Student: The target is a Cupin type-2 domain-containing protein: MKVEKSSNIKKLPVEVEGAKKAAIRWLLSKDDGAENFAMRMFELQPGGFTPLHTHPHEHEVFIIEGQGILMYEGKQHKFDAEYVIFVPGNEQHQFKNTGDSVLRFLCIIPASAS

The starting antibody Fv, numbered sequentially along each of its heavy (HC) and light (LC) chains, is: VH: QVQLVQSGAEVKKPGSSVKVSCKASGGSINDFVLSWVRQAPGQGLEWMGWILPFFEQTNYAQKFQGRVIITADESSNTAYMELNSLKSEDTAVYYCAKNLVEEDGIVIDPFSAGFDIWGQGTMVTVSS VL: DIVLTQTPLSLPVSLGDQASISCRSSQSLLSSDGETYLHWYLQKPGQSPKLLIYKVSNRASGVPDRFSGSGSGTDFTLKISRVEAEDLGVYFCSQDNYNHPVTFGAGTKLELK

Folding the sequences together gives this model.
């Protein structure tokens, strides 16, 4: 059982090619006994972006704060706080912070993808 | 309206490299996809690759993979195409071109239409 | 790569004629978003190409309404209802789906008889 503030969970830089000014916290994962889903929080500084990647797994996303654009199937989808986003598996996508403050969002994936 | 102005003609020897510039005005290069397209004398059009500077993404035609490098410099609002290991068959006019960008509500489609603005072209001649 | 085949390669006309140019693709150009990314350009001698029609039938800004495009799937047509001198040159069809290499037809030269 885990009850913890997200700010107390280790923030790691996203140091893969194609990412910029991006950090991740693994809020809930297999290490906590989560067998079905992993919950991650991304933090993008202004102008930051996630890598342009394709994964077999789907993503369920909730925007906590900030504003940005999702690149998906050649289109850019604007969003801000409280938007929900679903990305099907095997679909190329990328998130970018378009604002002047931090962009924070939750991303839920299958635990098998963690 | 966006305008694209390219660097001047170049004469090169086989085995060398060329770097052509494409300066945008009337809009930011971060707002659109920019492609490089070439046309050998008396021939049709051949797409070389595109850059989407906003996401720092590039995509190259397979024929040019490993020889072409497309970059952008936001501070100068300029894109560049570098073609290495030049051969005589690389003699062509090289164009930069931007896609027509469409926006509908929260959706922006930077790939939505063909190339609505073209640079004036840069003749690159490769000869010994 | 998607191959675009234009016919005819040369189209002699008199001014005032109707002209029709065909573009056939090696596979359907209908994208998963329901759009068809088939475009038409005119290139006059010594000039850069100019966009005429995008996504099959939409006229680009400043293009006269004597130009029209039609088609679906693999077969597409550009029509000029009354050819004017400024319409002479080489016409290219093109496809530019984000997940395919951009390709062009070989061109159709519209020229005076």
């Amino acid at each position: 059982m885990k009850v913890e503030k997200s700010s107390n969970i280790k923030k790691l830089p996203v140091e893969v090619e194609g990412a910029k000014k991006a950090a991740i916290r693994w809020l809930l994962s297999k290490d906590d006994g989560a067998e079905n889903f992993a919950m991650r929080m991304f933090e993008l500084q202004p102008g930051g972006f996630t890598p342009l990647h394709t994964h077999p797994h789907e993503h369920e996303v909730f925007i906590i704060e900030g504003q940005g654009i999702l690149m998906y199937e050649g289109k850019q989808h604007k969003f801000d706080a409280e938007y929900v986003i679903f990305v099907p598996g095997n679909e190329q996508h990328q998130f970018k912070n378009t604002g002047d403050s931090v962009l924070r969002f939750l991303c839920i994936i299958p635990a098998s993808a963690s | 309206q966006v305008q694209l102005v390219q660097s001047g003609a170049e004469v090169k020897k086989p085995g060398s490299s060329v770097k052509v510039s494409c300066k945008a005005s009337g809009g930011s290069i971060n707002d659109f996809v920019l492609s490089w397209v070439r046309q050998a004398p008396g021939q049709g059009l051949e797409w070389m690759g595109w850059i989407l500077p906003f996401f720092e993404q590039t995509n190259y035609a397979q024929k040019f993979q490993g020889r072409v490098i497309i970059t952008a410099d936001e501070s100068s609002n300029t894109a560049y195409m570098e073609l290495n290991s030049l051969k005589s068959e690389d003699t062509a006019v090289y164009y930069c071109a931007k896609n027509l960008v469409e926006e509908d509500g929260i959706v922006i489609d930077p790939f939505s239409a063909g190339f609505d603005i073209w640079g004036q072209g840069t003749m690159v001649t490769v000869s010994s | 790569d998607i191959v675009l085949t234009q016919t005819p390669l040369s189209l002699p006309v008199s001014l005032g004629d109707q002209a029709s140019i065909s573009c056939r693709s090696s596979q359907s150009l209908l994208s998963s978003d329901g759009e068809t990314y088939l475009h038409w350009y005119l290139q006059k001698p010594g000039q850069s190409p100019k966009l005429l029609i995008y996504k099959v039938s939409n006229r680009a800004s400043g293009v006269p309404d004597r130009f029209s495009g039609s088609g679906s799937g693999t077969d597409f047509t550009l029509k000029i209802s009354r050819v004017e001198a400024e319409d002479l040159g080489v016409y290219f069809c093109s496809q530019d789906n984000y997940n395919h290499p951009v390709t062009f037809g070989a061109g159709t030269k519209l020229e005076l008889k």

Tutor: Every structure and outcome here is a computer prediction, with nothing measured in a lab.

Student: What does HC D104->E/V107->T/P110->V do in CDR-H3?

Tutor: It is predicted to be neutral, so the starting design remains the baseline. HC T107 keeps valine's contacts with target K75 and H77, and its hydroxyl adds a hydrogen bond to H77. HC V110 rests on target Q76 as proline does, and neither acid at HC 104 holds a steady contact.

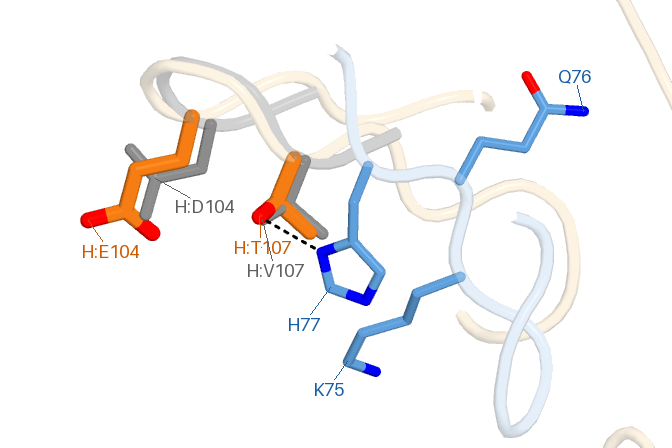
HC V107->T/D104->E beside target K75, Q76 and H77, with old side chains gray, new ones orange and target residues blue. These views use one predicted model apiece and draw its polar contacts as dashes; the text goes by what most predictions agree on, which may be fewer bonds.

Student: And HC I108->Y with LC D33->A?

Tutor: That is predicted to bind much more weakly, and the model cannot place the antibody reliably. In the baseline, HC I108 pairs its backbone with target Q76 and leans on K78, while LC D33 forms a salt bridge with target K75. Alanine removes that charge and tyrosine may crowd the strand; either could be responsible.

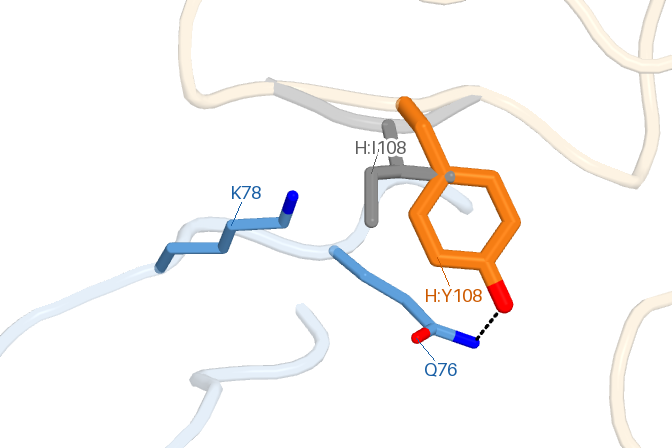
HC I108->Y with target Q76 and K78.

Student: How about HC F54->T/F55->L/F111->I with LC S32->Y?

Tutor: The set is predicted to be strongly deleterious, leaving no trustworthy pose. In CDR-H2, HC F54 and F55 together cover target I69, M71 and K96, and in CDR-H3, F111 lies against target G74. Shrinking all three may strip away too much nonpolar surface, though a bulky LC Y32, where serine grazes target E73, could also interfere.

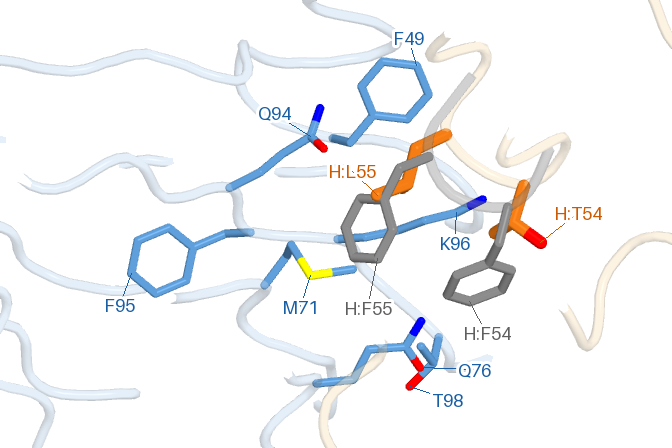
HC F55->L/F54->T laid onto the earlier design's pose, near target M71, Q94, K96 and T98.

Student: What follows from HC F54->G/Q57->N/I106->N with LC Y98->W?

Tutor: This design is predicted to bind more tightly and becomes the baseline. HC N57 hydrogen-bonds to target Q94, which glutamine only brushes. HC N106 keeps the backbone pairing with target K78 and adds a hydrogen bond to Y83. In CDR-L3, LC W98 retains tyrosine's contacts and bonds to the backbone of target E73. HC G54 loses the ring's packing but keeps the backbone bond to target K96, so that ring appears dispensable. The new polar contacts plausibly help, but no swap is isolated.

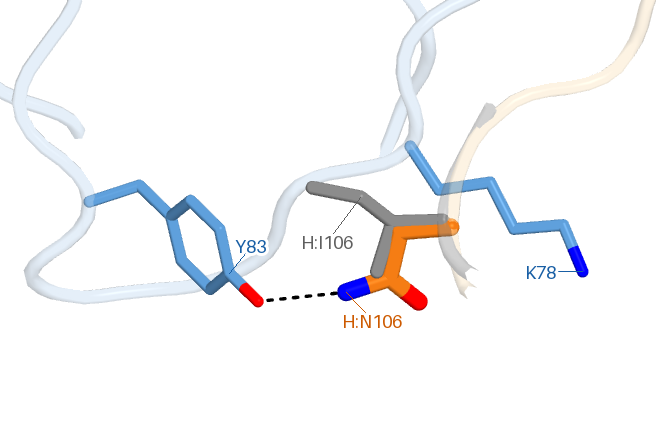
HC I106->N with target K78 and Y83.

Student: On that baseline, what about HC F55->M/V107->T/P110->V?

Tutor: It is predicted to be beneficial, and all three swaps carry forward. Flexible HC M55 still covers target I69, M71 and K96, giving up Q76 but gaining a backbone hydrogen bond to Q94. HC T107 bonds to target H77. HC V110 reaches target M71 and, having the backbone NH that proline lacks, can pair with G74. The gain comes despite losing HC E56's salt bridge to target K20 and LC W98's bond to target E73.

Student: Does methionine get the credit, given the first step?

Tutor: Not securely. The other two swaps appear there on a different background, without the bond to target G74.

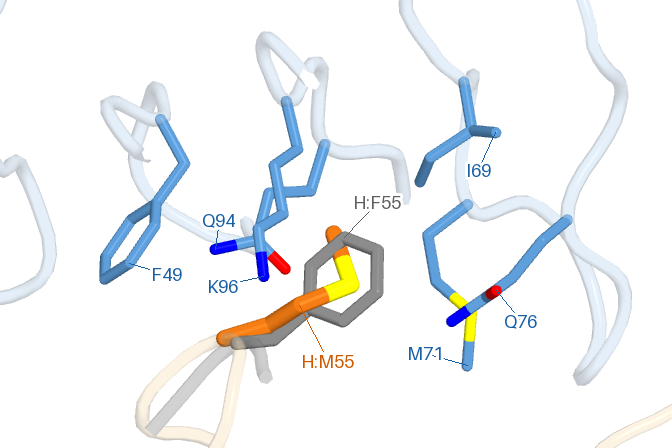
HC F55->M with target I69, M71, Q76, Q94 and K96.

Student: What happens with HC N57->L/F111->L?

Tutor: The pair is predicted to bind far more weakly. HC L57 still touches target L52, but has no amide to hydrogen-bond with Q94. HC L111 keeps phenylalanine's contact with target G74 and adds M71. The missing hydrogen bond is a plausible cause, although the two swaps cannot be separated.

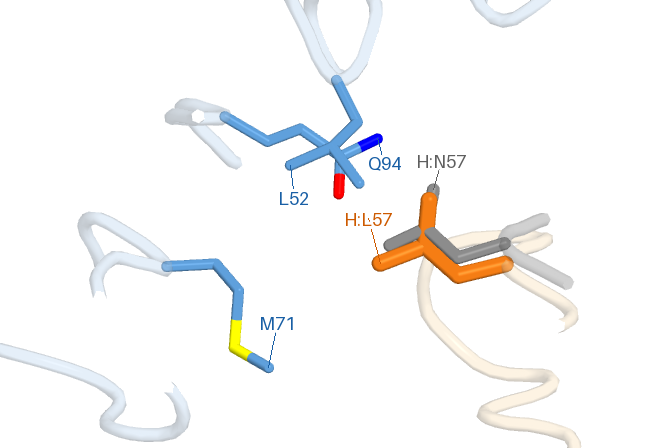
HC N57->L with target L52, M71 and Q94.

Student: And HC L52->K/I108->Y?

Tutor: This is predicted to be severely deleterious, with no dependable placement on the target. HC L52 sits at the fringe of target M71 and Q76, where lysine may put a charge beside nonpolar surface. HC Y108 has now appeared twice without a settled pose, suggesting that a ring fits poorly where isoleucine meets target K78, though it has company both times.

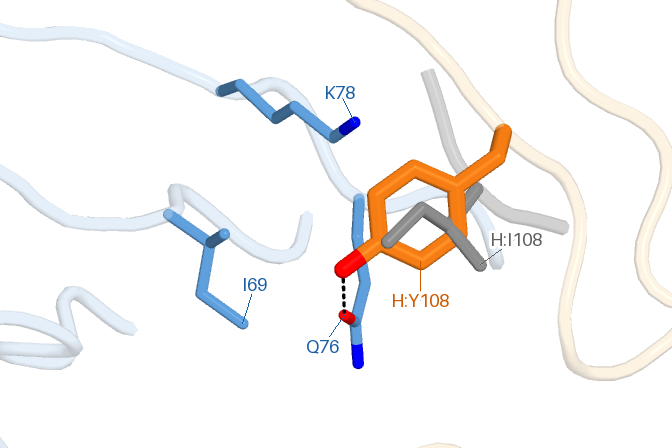
HC I108->Y with target I69, Q76 and K78.

Student: What does HC S112->N/A113->L do?

Tutor: The resulting design is predicted to bind more tightly, making it the new baseline. Neither original residue has a steady target contact. The longer HC N112 hydrogen-bonds to the backbone of target E73, while HC L113 stays out of contact. Nearby, HC F111 gains backbone pairing with target G74 and LC W98 reaches target L52, though HC D109 trades its salt bridge with target K75 for simple packing. The loop may be better seated, and either swap could contribute.

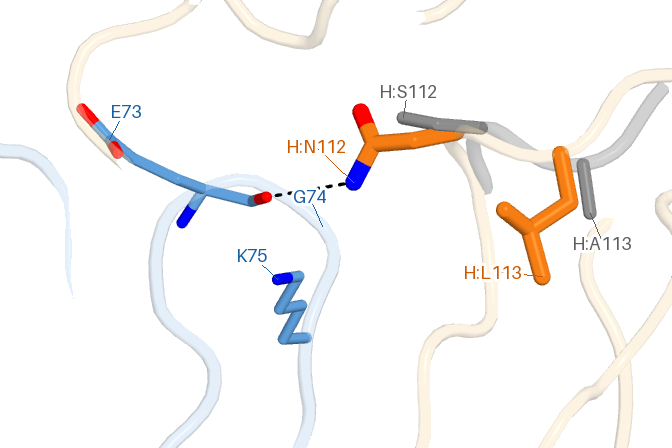
HC S112->N/A113->L with target E73, G74 and K75.

Student: How does HC N57->Y with LC S32->Y/Y37->Q/N99->Y fare?

Tutor: It is predicted to bind much more weakly. Hydrogen bonds disappear between HC 57 and target Q94, LC 32 and target E73, and LC 37 and target K75. LC Y99 does gain a bond to target E73, apparently too little to compensate. Like leucine, tyrosine at HC 57 keeps target L52 while losing the Q94 bond, which points toward a small polar residue there.

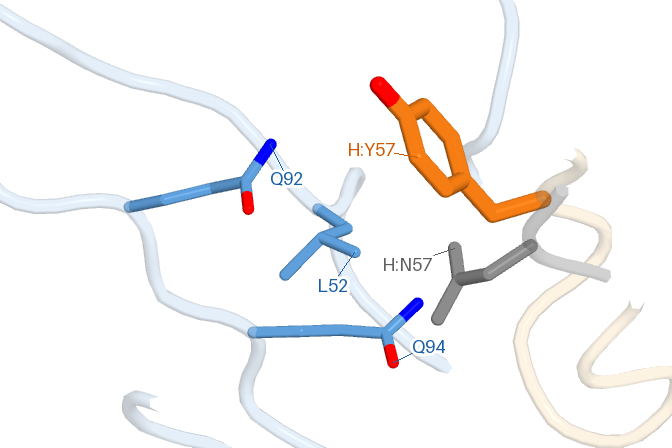
HC N57->Y with target L52, Q92 and Q94.

Student: What about HC V110->S/F111->M?

Tutor: These swaps are predicted to be deleterious. Both positions keep their backbone pairing with target G74, and serine even adds a hydrogen bond there. But valine's packing against target M71 and Q76 is gone, and LC W98 loses its hold on target L52, M71 and G74. An extra polar contact seems a poor trade for that nonpolar cluster.

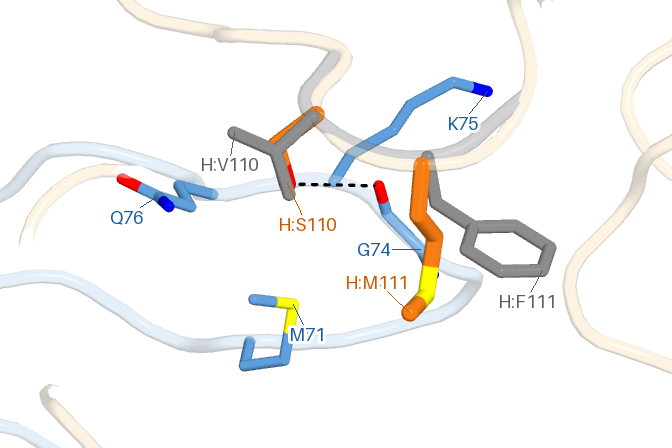
HC V110->S/F111->M with target M71, G74, K75 and Q76.

Student: And HC E56->G/D109->G/V110->F?

Tutor: That variant is predicted to bind far more weakly. The glycines give up most of HC E56's contact with target F49 and HC D109's with target K75, and may loosen both loops. HC F110 keeps target G74 and Q76 but, despite its size, misses M71. LC W98 also loses a hydrogen bond to target Q92.

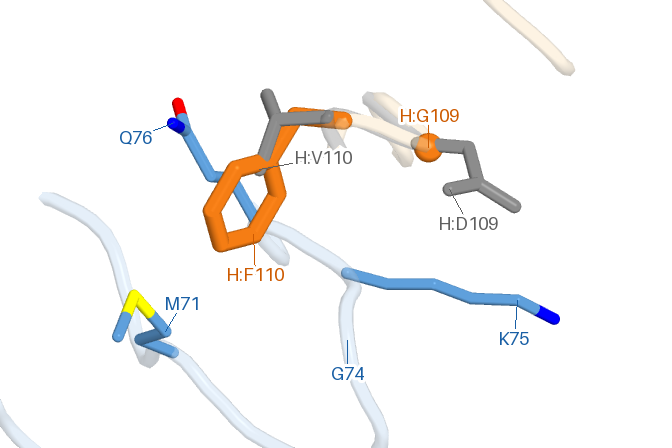
HC V110->F/D109->G with target M71, G74, K75 and Q76.

Student: What comes of HC G54->D/T107->V/N112->D?

Tutor: The combination is predicted to be deleterious, even though HC D54 forms a salt bridge with target K96 and HC D112 with target K75. Meanwhile, HC 107 loses its hydrogen bond to target H77, HC 112 its bond to the backbone of target E73, and HC N106 a bond to the backbone of target K78. Exposed salt bridges compete with water, so they may be worth less than the bonds they displace.

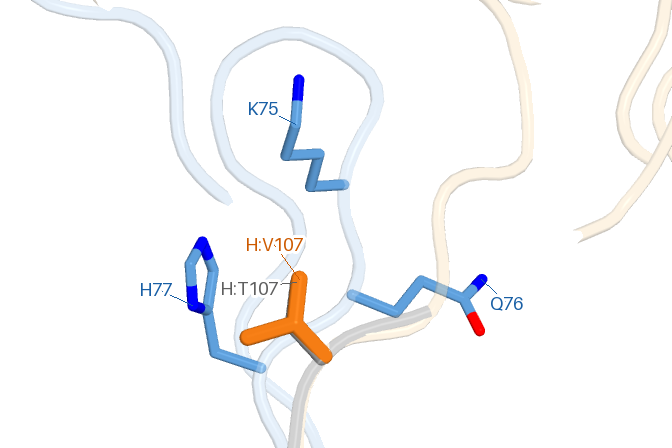
HC T107->V with target K75, Q76 and H77.

Student: How about HC E103->L/I108->V/N112->I with LC W98->T?

Tutor: It is predicted to bind much more weakly, and its pose is too uncertain to read. The new side chains cannot make HC E103's salt bridge to target K78 or HC N112's bond to target E73. Valine offers less bulk at HC 108, and threonine is probably too small to span target L52, M71 and G74 as LC W98 does. Any of these could matter.

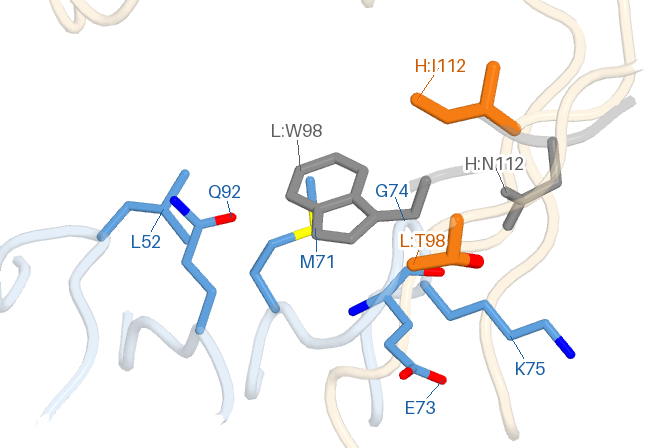
LC W98->T and HC N112->I laid onto the earlier design's pose, near target L52, M71, E73, G74 and Q92.

Student: What does HC M55->F/T107->V with LC W98->Y/N99->K do?

Tutor: This set, mostly reversions, is predicted to bind more weakly. HC F55 regains target Q76 but loses the backbone bond to Q94, and HC V107 cannot bond to target H77. LC Y98 keeps target E73 and G74 but lacks tryptophan's reach to L52, M71 and Q92. LC K99, like asparagine, only skims target E73, so its charge finds no firm partner.

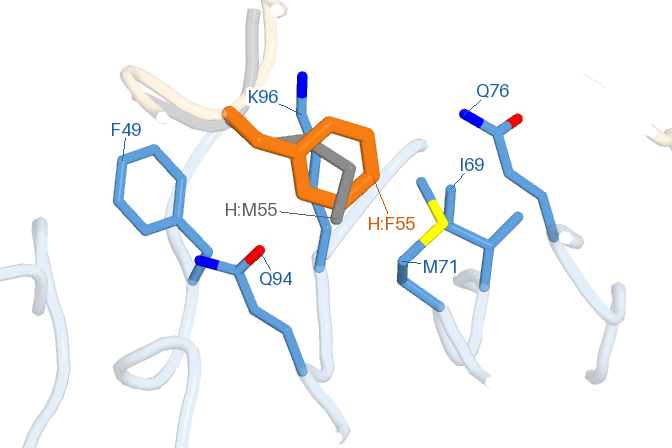
HC M55->F with target I69, M71, Q76, Q94 and K96.

Student: And HC L52->P/I108->N?

Tutor: They are predicted to be strongly deleterious. HC N108 loses the backbone pairing with target Q76, instead touching H77 and bonding to the backbone of K78, which suggests the loop slips along the strand. HC P52 now meets target L52 and may reshape CDR-H2, since HC M55 loses its bond to target Q94. HC N106 and LC W98 shed hydrogen bonds too.

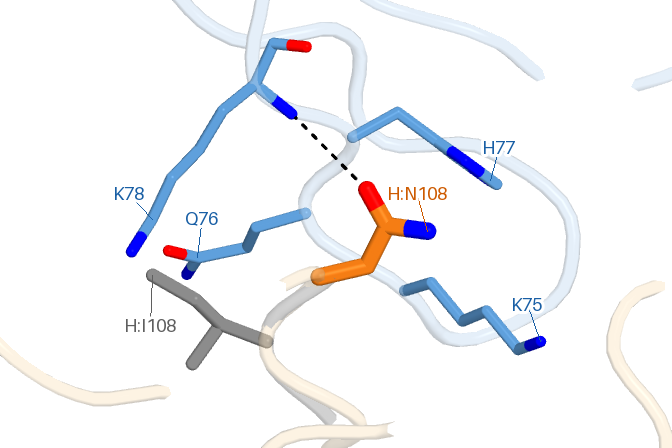
HC I108->N with target K75, Q76, H77 and K78.

Student: What about HC E56->L/E103->L with LC D33->E/Y37->Q?

Tutor: The design is predicted to bind more weakly. HC L56 maintains contact with target F49, but HC L103 forfeits the salt bridge to target K78. In CDR-L1, LC E33 still pairs with target K75, yet its longer side chain brings negative charge close to target E73. LC Q37 and S32 lose their hydrogen bonds to target K75 and E73, and a new bridge from LC E35 to target K75 apparently cannot make up the difference.

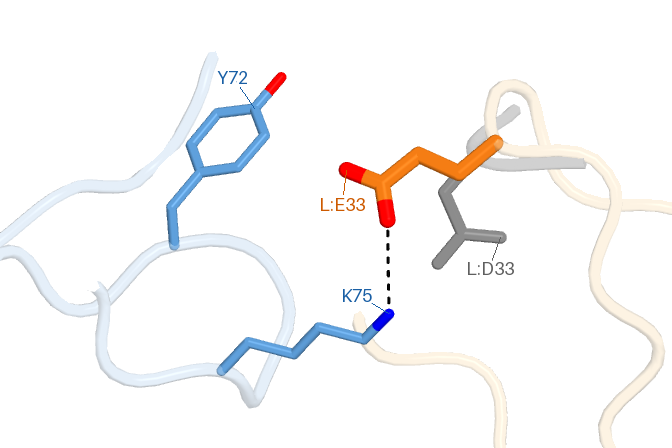
LC D33->E with target Y72 and K75.

Student: Which design comes out best overall?

Tutor: The baseline from the eighth step, predicted to bind far more tightly than the start, with a confidently modelled interface. It carries HC F54->G/F55->M/Q57->N/I106->N/V107->T/P110->V/S112->N/A113->L and LC Y98->W.

Its sequence is: VH: QVQLVQSGAEVKKPGSSVKVSCKASGGSINDFVLSWVRQAPGQGLEWMGWILPGMENTNYAQKFQGRVIITADESSNTAYMELNSLKSEDTAVYYCAKNLVEEDGNTIDVFNLGFDIWGQGTMVTVSS VL: DIVLTQTPLSLPVSLGDQASISCRSSQSLLSSDGETYLHWYLQKPGQSPKLLIYKVSNRASGVPDRFSGSGSGTDFTLKISRVEAEDLGVYFCSQDNWNHPVTFGAGTKLELK

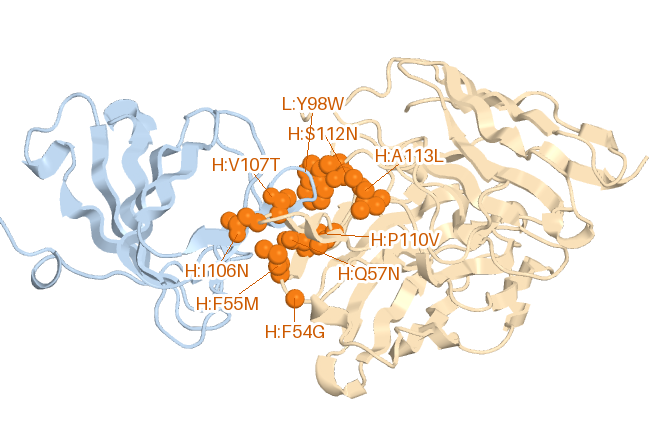
The final complex, with the target pale blue, the binder pale orange and side chains that differ from the start as orange spheres.

Student: So what does this target want from a binder?

Tutor: Since the swaps come in groups, preferences at single positions are inferences. The predictions favor a CDR-H3 whose backbone pairs with target G74, Q76 and K78, with aliphatic HC I108 and V110 and aromatic F111 packed alongside. Small polar side chains secure it: HC N106 to target Y83, T107 to target H77 and N112 to the backbone of target E73.

They also favor nonpolar cover for target I69, M71 and L52 from flexible HC M55 and broad LC W98, plus an amide at HC 57 for target Q94. HC 54 can be as small as glycine. Acids at HC 103 and LC 33 suit target K78 and K75, with LC S32 and Y37 adding hydroxyls for target E73 and K75.

They disfavor replacing HC I108 or N57, putting serine or a ring at HC 110, shrinking LC W98, lengthening the acid beside target E73, and trading well-placed hydrogen bonds for extra salt bridges.